# Shaping a nanobody against a helical face of VapC

The surface covered by this nanobody lay on VapC, a putative bacterial ribonuclease. It consisted mostly of helices and their adjoining loops, where hydrophobic side chains sat among charged ones, and it extended to the end of the target chain. All structures here were generated by modelling, and every effect on binding was a prediction drawn from them, not a measurement.

Target sequence: MKKIQIDTNGYAAFKRNNPIALEILRTAEYIGISVVVIGELLGGFKGGNKEKKNMEELNKFLDSPRVYILQIDEETAEFYAKIYWGLKKKGNPIPSNDMWVAASTMRHGISLFTFDEHFHLIDGLILKNTTF

Starting nanobody: EVQLVESGGGLVQTGGSLRLSCTASGSISSFIYMGWYRQVPGTQYELVAGITNEGRTVYEDSVKGRFTISRDNAKNTLYLQMNSLKPEDTGMYYCAGSEWLLEFDSWGQGTQVTVSS

This is the structural model for those sequences.
């Protein structure tokens, strides 16, 4: 049994019925989603023409008993700072929102389900294995 | 409530083949995802293969290239073709279906597959 966070592209894959995403989310004991990911989703919905439908689907997902919204707190910021300097030392910058998602994942001691290769650059971040 | 019943299990030698069927008491067209799972007693259920209503598939690594999942909505049946069987494929095989993305709505009772050396 696994505790995971999903990122924005993980949620998008789930909504497109990607069978890897479906199987991972179906079997996860705990599904975290940070307010950073929710913000990216809401921003994307406002840019499209299906905002109401997309909001209804997101609200249904967030209402699942296994889904937990992860807040950003001072401890998360400490993880962010470590990630930022670790990546800077390597010369491997990644988007700030990805660093917050990684920090949130580490802050809660869980793994990250993502299809984004950027996250492999972050030391100490545990990535959910997408092979079965 | 749709009932699922597995069949086609049995005893087979290493290298052999079996075809499992999962027959539904009603329509499976509402299942957005169906899968085969296996268990050796005293262990957790493990994914074998899954298939969406659009036909996209996922396989456990140890069965890729050897097993093929398919579904026939007209016959309300899910299939698992199992080729090149190995002793480690031994277990109770269950089918399951989900109308909701995060939960399975139906599980079968299982069919035993035993692969002998």
């Amino acid at each position: 049994m696994k505790k995971i966070q999903i990122d924005t592209n993980g949620y998008a894959a789930f909504k497109r019925n990607n069978p890897i995403a479906l199987e991972i989310l179906r079997t996860a004991e705990y599904i975290g989603i940070s307010v950073v990911v929710i913000g990216e989703l809401l921003g994307g919905f406002k840019g499209g023409n299906k905002e109401k439908k997309n909001m209804e689907e997101l609200n249904k997902f967030l209402d699942s008993p296994r889904v937990y919204i992860l807040q950003i707190d001072e401890e998360t910021a400490e993880f962010y700072a470590k990630i930022y300097w670790g990546l800077k030392k390597k010369g491997n910058p990644i988007p700030s929102n990805d660093m917050w998602v990684a920090a949130s994942t580490m802050r809660h001691g869980i793994s990250l389900f993502t299809f984004d290769e950027h996250f492999h650059l972050i030391d100490g971040l545990i990535l959910k294995n997408t092979t079965f | 409530e749709v009932q699922l019943v597995e069949s086609g299990g049995g005893l087979v030698q290493t290298g052999g083949s079996l075809r499992l069927s999962c027959t539904a008491s009603g329509s499976i067209s509402s299942f957005i995802y169906m899968g085969w799972y296996r268990q050796v007693p005293g262990t957790q259920y493990e994914l074998v293969a899954g298939i969406t209503n659009e036909g996209r598939t996922v396989y456990e690594d140890s069965v890729k290239g050897r097993f093929t999942i398919s579904r026939d909505n007209a016959k309300n049946t899910l299939y698992l073709q199992m080729n090149s069987l190995k002793p480690e494929d031994t277990g109770m095989y269950y089918c399951a279906g989900s109308e909701w993305l995060l939960e399975f709505d139906s599980w079968g009772q299982g069919t035993q597959v035993t692969v002998s050396s």

Residues were numbered sequentially along each chain, not by an antibody scheme. Each mutant was built from, and compared with, the incumbent, meaning the best design so far.

In the starting model, the binder's Tyr33 in CDR1 and Tyr37 in the framework hydrogen-bonded to target Glu23. CDR2 lay over target Pro19, framework residues met target Phe132, and CDR3 reached a hydrophobic patch around target Phe14, Leu25 and Phe61.

## The hydrophobic surfaces beneath CDR3 and CDR2

The first mutant carried p.Leu102Phe in CDR3, and predicted affinity held level. Leucine had rested against target Phe14, Leu25 and Phe61, with a backbone hydrogen bond to Arg66. Phenylalanine kept those neighbours and reached target Arg26 and Ile31, while binder Glu103 gained a salt bridge to target Arg66. The backbone bond disappeared, however, which may have offset the wider contact. The starting design remained the incumbent.

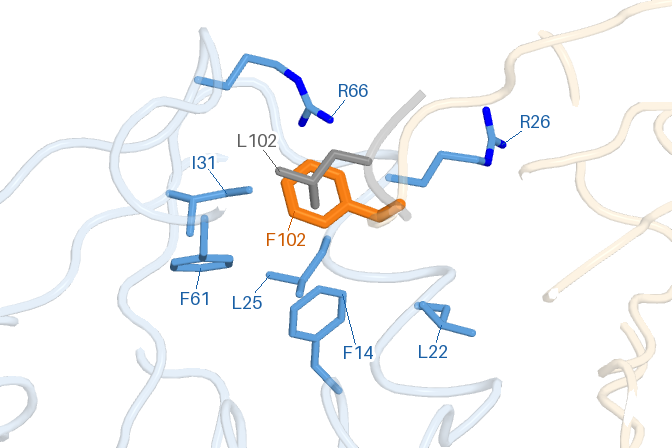
The p.Leu102Phe site, with the old side chain in gray, the new one in orange, and target residues including Phe14, Leu25, Ile31 and Phe61 in blue. Only one of the repeated predictions is pictured each time, with dashes for its possible hydrogen bonds; the text goes by what most predictions agree on, which may be fewer bonds.

With p.Val58Leu in CDR2, predicted affinity rose. Valine had touched target Pro19 and Phe132, and leucine extended this to Ile20 and Glu23. One more carbon probably let the side chain fill a largely nonpolar gap while keeping its existing partners. This mutant became the incumbent.

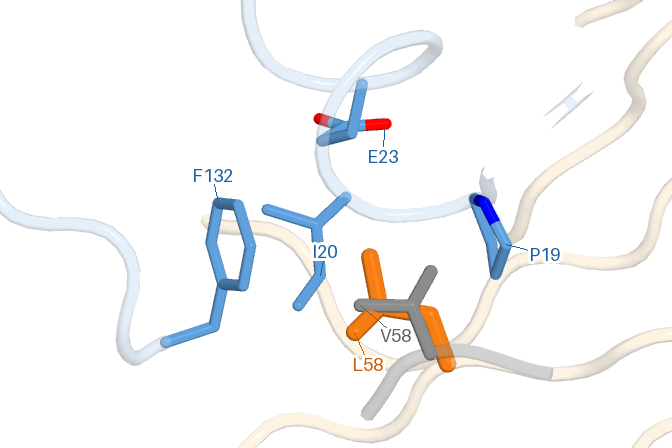
The p.Val58Leu site with target Pro19, Ile20, Glu23 and Phe132.

The CDR3 mutation p.Leu101Ser left predicted affinity about the same and was not kept. In the incumbent's model, Leu101 lay against target Phe14 and supplied the backbone hydrogen bond to Arg66. Serine gave up both, but its backbone bonded to target Arg26. That arginine also exchanged a hydrogen bond with binder Tyr37 for one with binder Ser98, so gains and losses may have balanced.

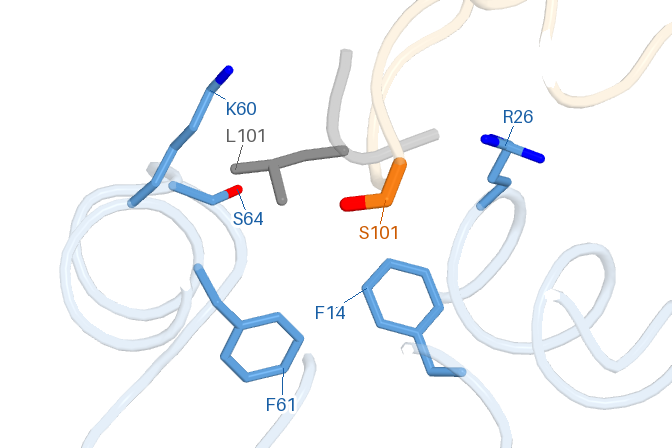
The p.Leu101Ser site with target Phe14, Arg26, Lys60, Phe61 and Ser64.

Next came p.Leu102Met in CDR3, with no appreciable change in predicted affinity. Leu102 by now contacted only target Leu25, whereas the more flexible methionine met Ser64, and binder Tyr33 lost its contact with target Arg26. Trading one small contact for another apparently offered nothing, and leucine stayed.

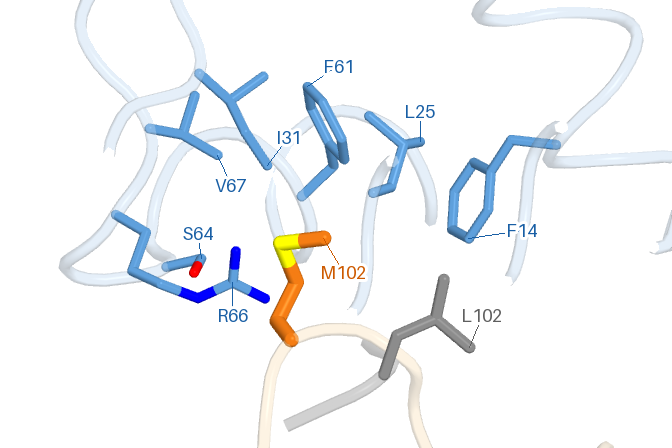
The p.Leu102Met site with target residues including Leu25, Phe61 and Ser64.

Predicted affinity was steady after p.Thr57Pro in CDR2. Both threonine and proline merely grazed target Pro19, so this position seemed to have little to gain or lose at the interface. The mutation was set aside.

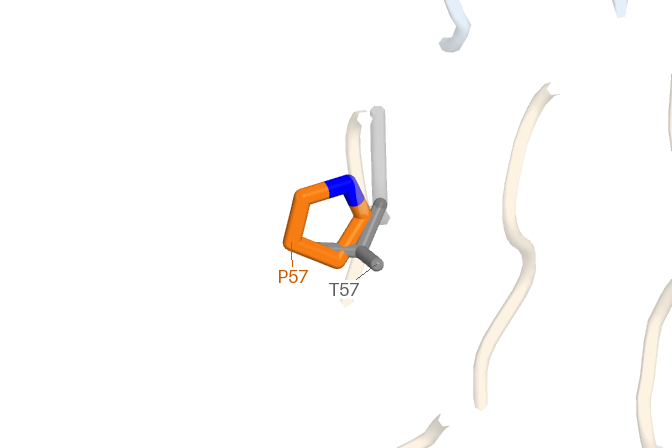
The p.Thr57Pro site, with no target residue near enough to be drawn.

## CDR1 and the helix facing it

In CDR1, p.Ile32Tyr made predicted affinity fall and was discarded. Isoleucine had only brushed target Leu22, and tyrosine made similarly faint contact with Asn17, while binder Asn53 gained a hydrogen bond to that asparagine. These contacts did not explain the decline, although a bulky ring may have suited the loop poorly.

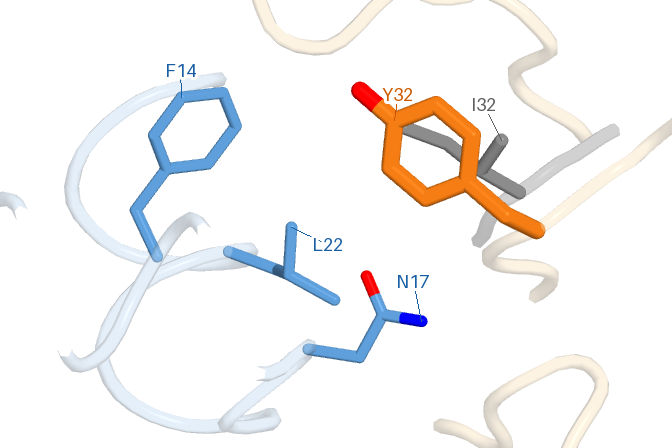
The p.Ile32Tyr site with target Phe14, Asn17 and Leu22.

One residue along, p.Tyr33Ser brought a steep fall in predicted affinity. Tyrosine had spread across target Pro19, Leu22, Glu23 and Arg26 and hydrogen-bonded to Glu23. Serine offered just a hydrogen bond to Arg26, and a new backbone bond from binder Leu102 to target Arg66 did not compensate. The site appeared to need a broad ring that both covered the helix and carried a hydroxyl out to the carboxylate. Tyr33 was retained.

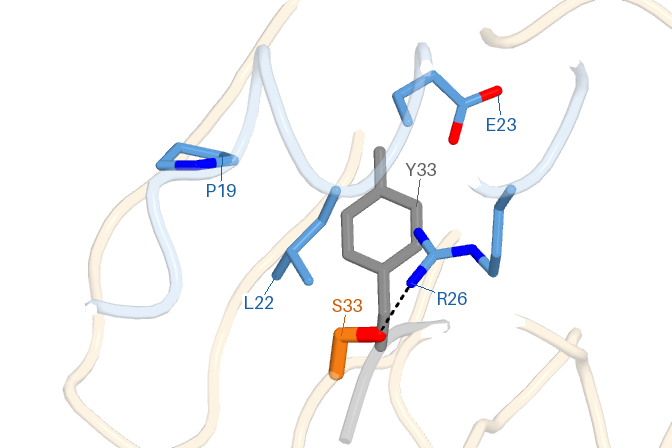
The p.Tyr33Ser site with target Pro19, Leu22, Glu23 and Arg26.

## Along CDR3 and the edge of CDR2

The mutant bearing p.Leu102Ser in CDR3 roughly matched the incumbent in predicted affinity and did not replace it. Leucine's packing against target Leu25 gave way to a glancing contact with Arg66. Since a small polar residue served about as well as leucine, this side chain probably contributed little.

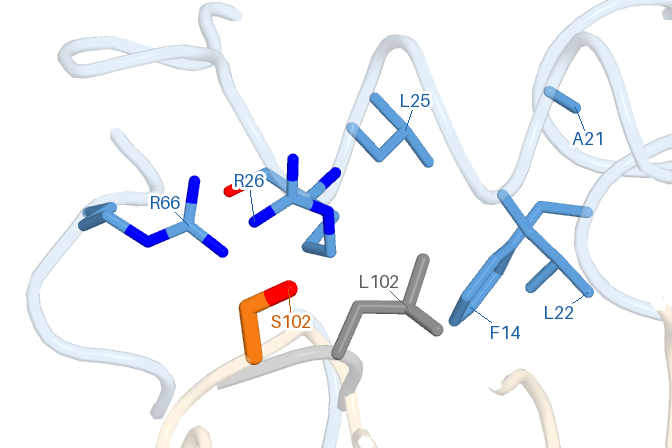
The p.Leu102Ser site with target residues including Leu25, Arg26 and Arg66.

Two CDR3 mutations, p.Leu101Glu and p.Phe104Glu, arrived together, and predicted affinity scarcely moved. Glu101 still touched target Phe14 but lacked leucine's backbone bond to Arg66. Position 104 had no consistent partner in either the incumbent or the mutant, and binder Asp105 gained contact with target Arg26. The new charges may have stayed exposed to water, where they would cost little. Neither was carried forward.

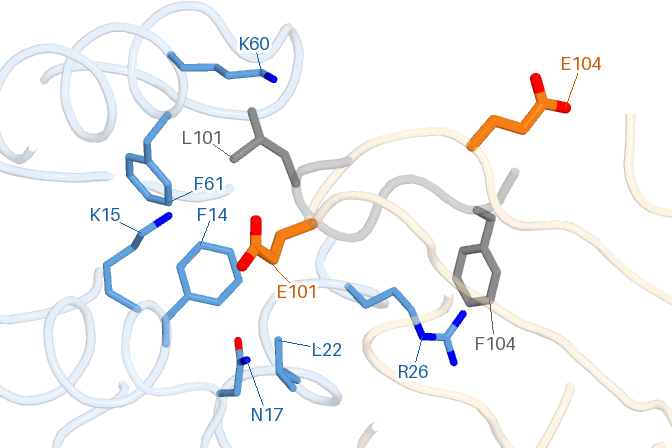
The p.Leu101Glu and p.Phe104Glu sites with target residues including Phe14, Arg26 and Lys60.

When p.Arg56Tyr in CDR2 was paired with p.Leu102Phe in CDR3, predicted affinity fell, and the incumbent stood. Tyrosine preserved arginine's contact with target Pro19 but lost its hydrogen bonds to the backbone of Arg16 and Asn17. Phe102 again spread over the hydrophobic patch, while binder Tyr33 lost packing against target Glu23 and Arg26. Because p.Leu102Phe alone had been neutral, the missing arginine bonds were a plausible cause, though that earlier comparison used a different background.

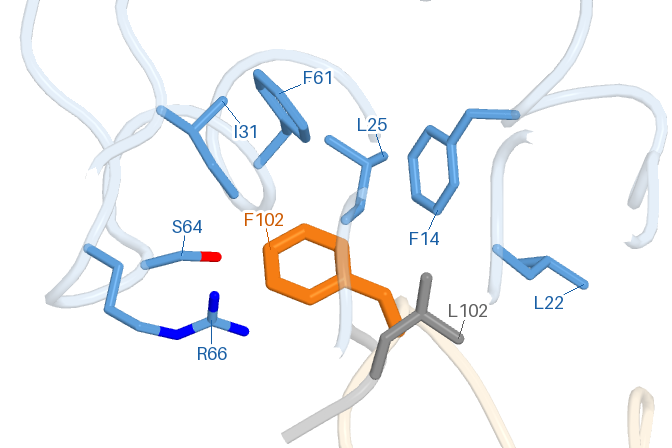
The p.Leu102Phe site in the double mutant, with target residues including Phe14, Leu25, Ile31 and Phe61.

Combining p.Ser98Leu and p.Glu103Leu in CDR3 produced a rise in predicted affinity. Ser98 had hardly reached target Arg26, whereas leucine settled against it. Glu103 had skimmed target Ser64 and Pro65, whereas Leu103 engaged Phe14, Phe61 and Ser64 and made a backbone hydrogen bond to Arg66. Elsewhere, binder Ile32 closed on target Leu22 and binder Thr52 bonded to target Asn17, although binder Trp100 and Leu101 released target Lys60 and Phe14, respectively.

Leucine plausibly suited both sites, since aromatic rings and the carbon stem of arginine each offer nonpolar surface. Neither mutation was tested alone, so the credit belonged to the pair, and both entered the new incumbent.

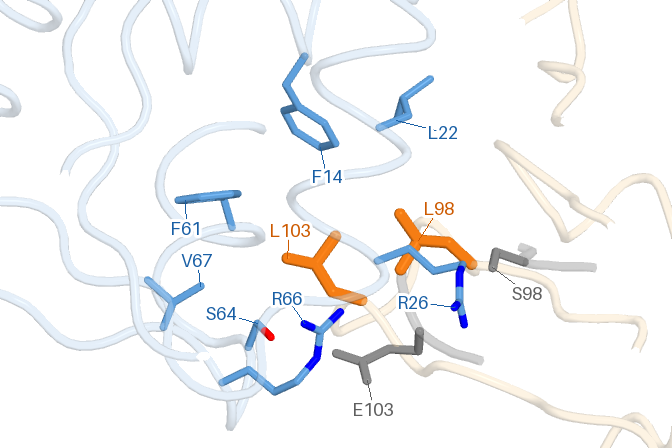
The p.Ser98Leu and p.Glu103Leu sites with target residues including Phe14, Arg26, Phe61, Ser64 and Arg66.

## CDR1 and CDR2 around target Asn17

After p.Ile32Val in CDR1, predicted affinity fell. Isoleucine now sat against target Phe14 and Leu22, while the shorter valine only brushed Asn17 and Leu22. Binder Thr52 also lost its hold on target Asn17 and Leu22. Together with the tyrosine result, this suggested that position 32 preferred an aliphatic side chain of just isoleucine's size, and Ile32 stayed.

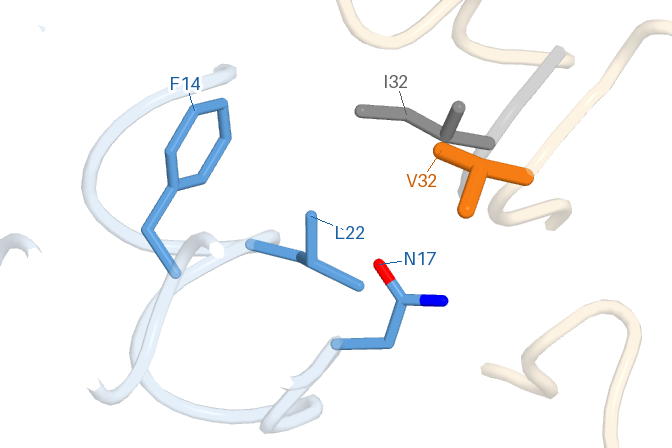
The p.Ile32Val site with target Phe14, Asn17 and Leu22.

The CDR2 pair p.Glu54Asp and p.Arg56Asp lowered predicted affinity and was dropped. Asp54 replaced glutamate's packing against target Asn17 with a hydrogen bond. Asp56 still met target Pro19 but lost arginine's bond to the Arg16 backbone, and binder Thr52 lost its bond to target Asn17. Unlike arginine, a charged aspartate cannot donate a hydrogen bond to a backbone carbonyl. That offered a possible explanation, but the two mutations were not separated.

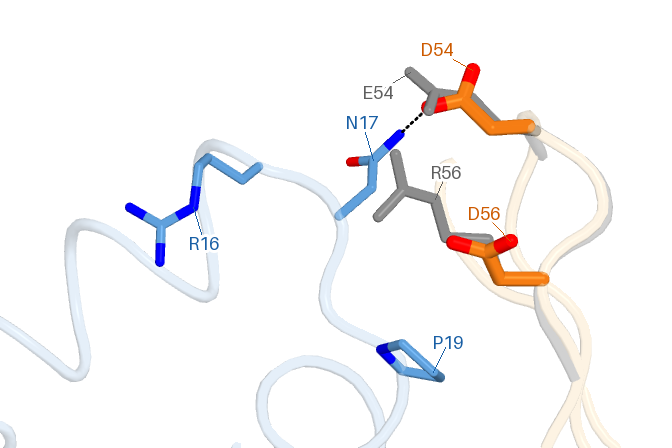
The p.Glu54Asp and p.Arg56Asp sites with target Arg16, Asn17 and Pro19.

## CDR3 beside target Lys60 and Arg26

Introducing p.Leu101Pro into CDR3 raised predicted affinity. Leu101 had been left without a stable partner, whereas proline lay against target Lys60. Neighbouring binder Trp100 gained contact with target Lys60 and Phe61 and exchanged packing against Glu57 for a hydrogen bond, though binder Leu102 lost a backbone bond to target Ser64. Serine and glutamate at position 101 had brought no gain in an earlier background, so proline's restricted backbone may have helped by shaping the loop and presenting the tryptophan. This mutant took over as the incumbent.

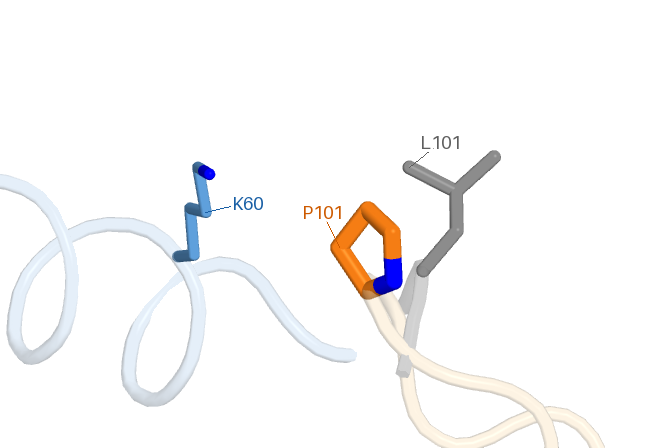
The p.Leu101Pro site with target Lys60.

With p.Leu98Ile in CDR3, predicted affinity stayed essentially flat. Isoleucine maintained leucine's contact with target Arg26 and added Leu25. The two isomers apparently served equally well despite the extra contact, and Leu98 remained.

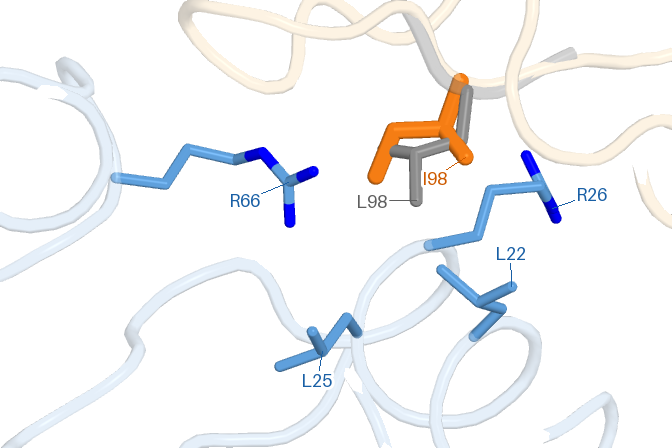
The p.Leu98Ile site with target Leu22, Leu25, Arg26 and Arg66.

## The interface as a whole

The best design combined p.Val58Leu, p.Ser98Leu, p.Leu101Pro and p.Glu103Leu, and its predicted affinity stood far above that of the starting nanobody. Its interface was modelled with confidence, although real binding remained untested.

Final nanobody: EVQLVESGGGLVQTGGSLRLSCTASGSISSFIYMGWYRQVPGTQYELVAGITNEGRTLYEDSVKGRFTISRDNAKNTLYLQMNSLKPEDTGMYYCAGLEWPLLFDSWGQGTQVTVSS

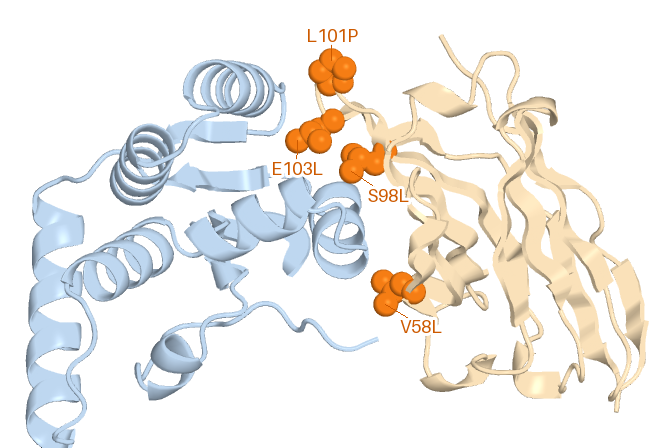
The whole final complex, with the target in pale blue, the binder in pale orange and the side chains that differ from the start as orange spheres.

Against this face of VapC, the predictions favored a binder with Tyr33 lying across the helix and bonding to target Glu23, flanked by isoleucine at 32. They favored leucine at 58, reaching target Pro19, Ile20 and Phe132. In CDR3, they preferred leucine or isoleucine at 98 against target Arg26, together with leucine at 103 on the patch around target Phe61, and proline at 101 beside binder Trp100. The binder's framework also met target Glu23, Arg26 and Phe132, but those contacts were never probed by mutation.

The predictions argued against shrinking binder Tyr33 to serine or moving Ile32 to either valine or tyrosine. Binder Arg56 looked worth keeping, with less certainty, because it was replaced only in double mutants and its backbone-directed hydrogen bonds were absent from the final model. Binder position 102 accepted varied side chains without reward. Overall, the predictions favored well-fitted nonpolar residues at positions that had underused the nearby target surface, while extra contacts alone were no guarantee of a gain.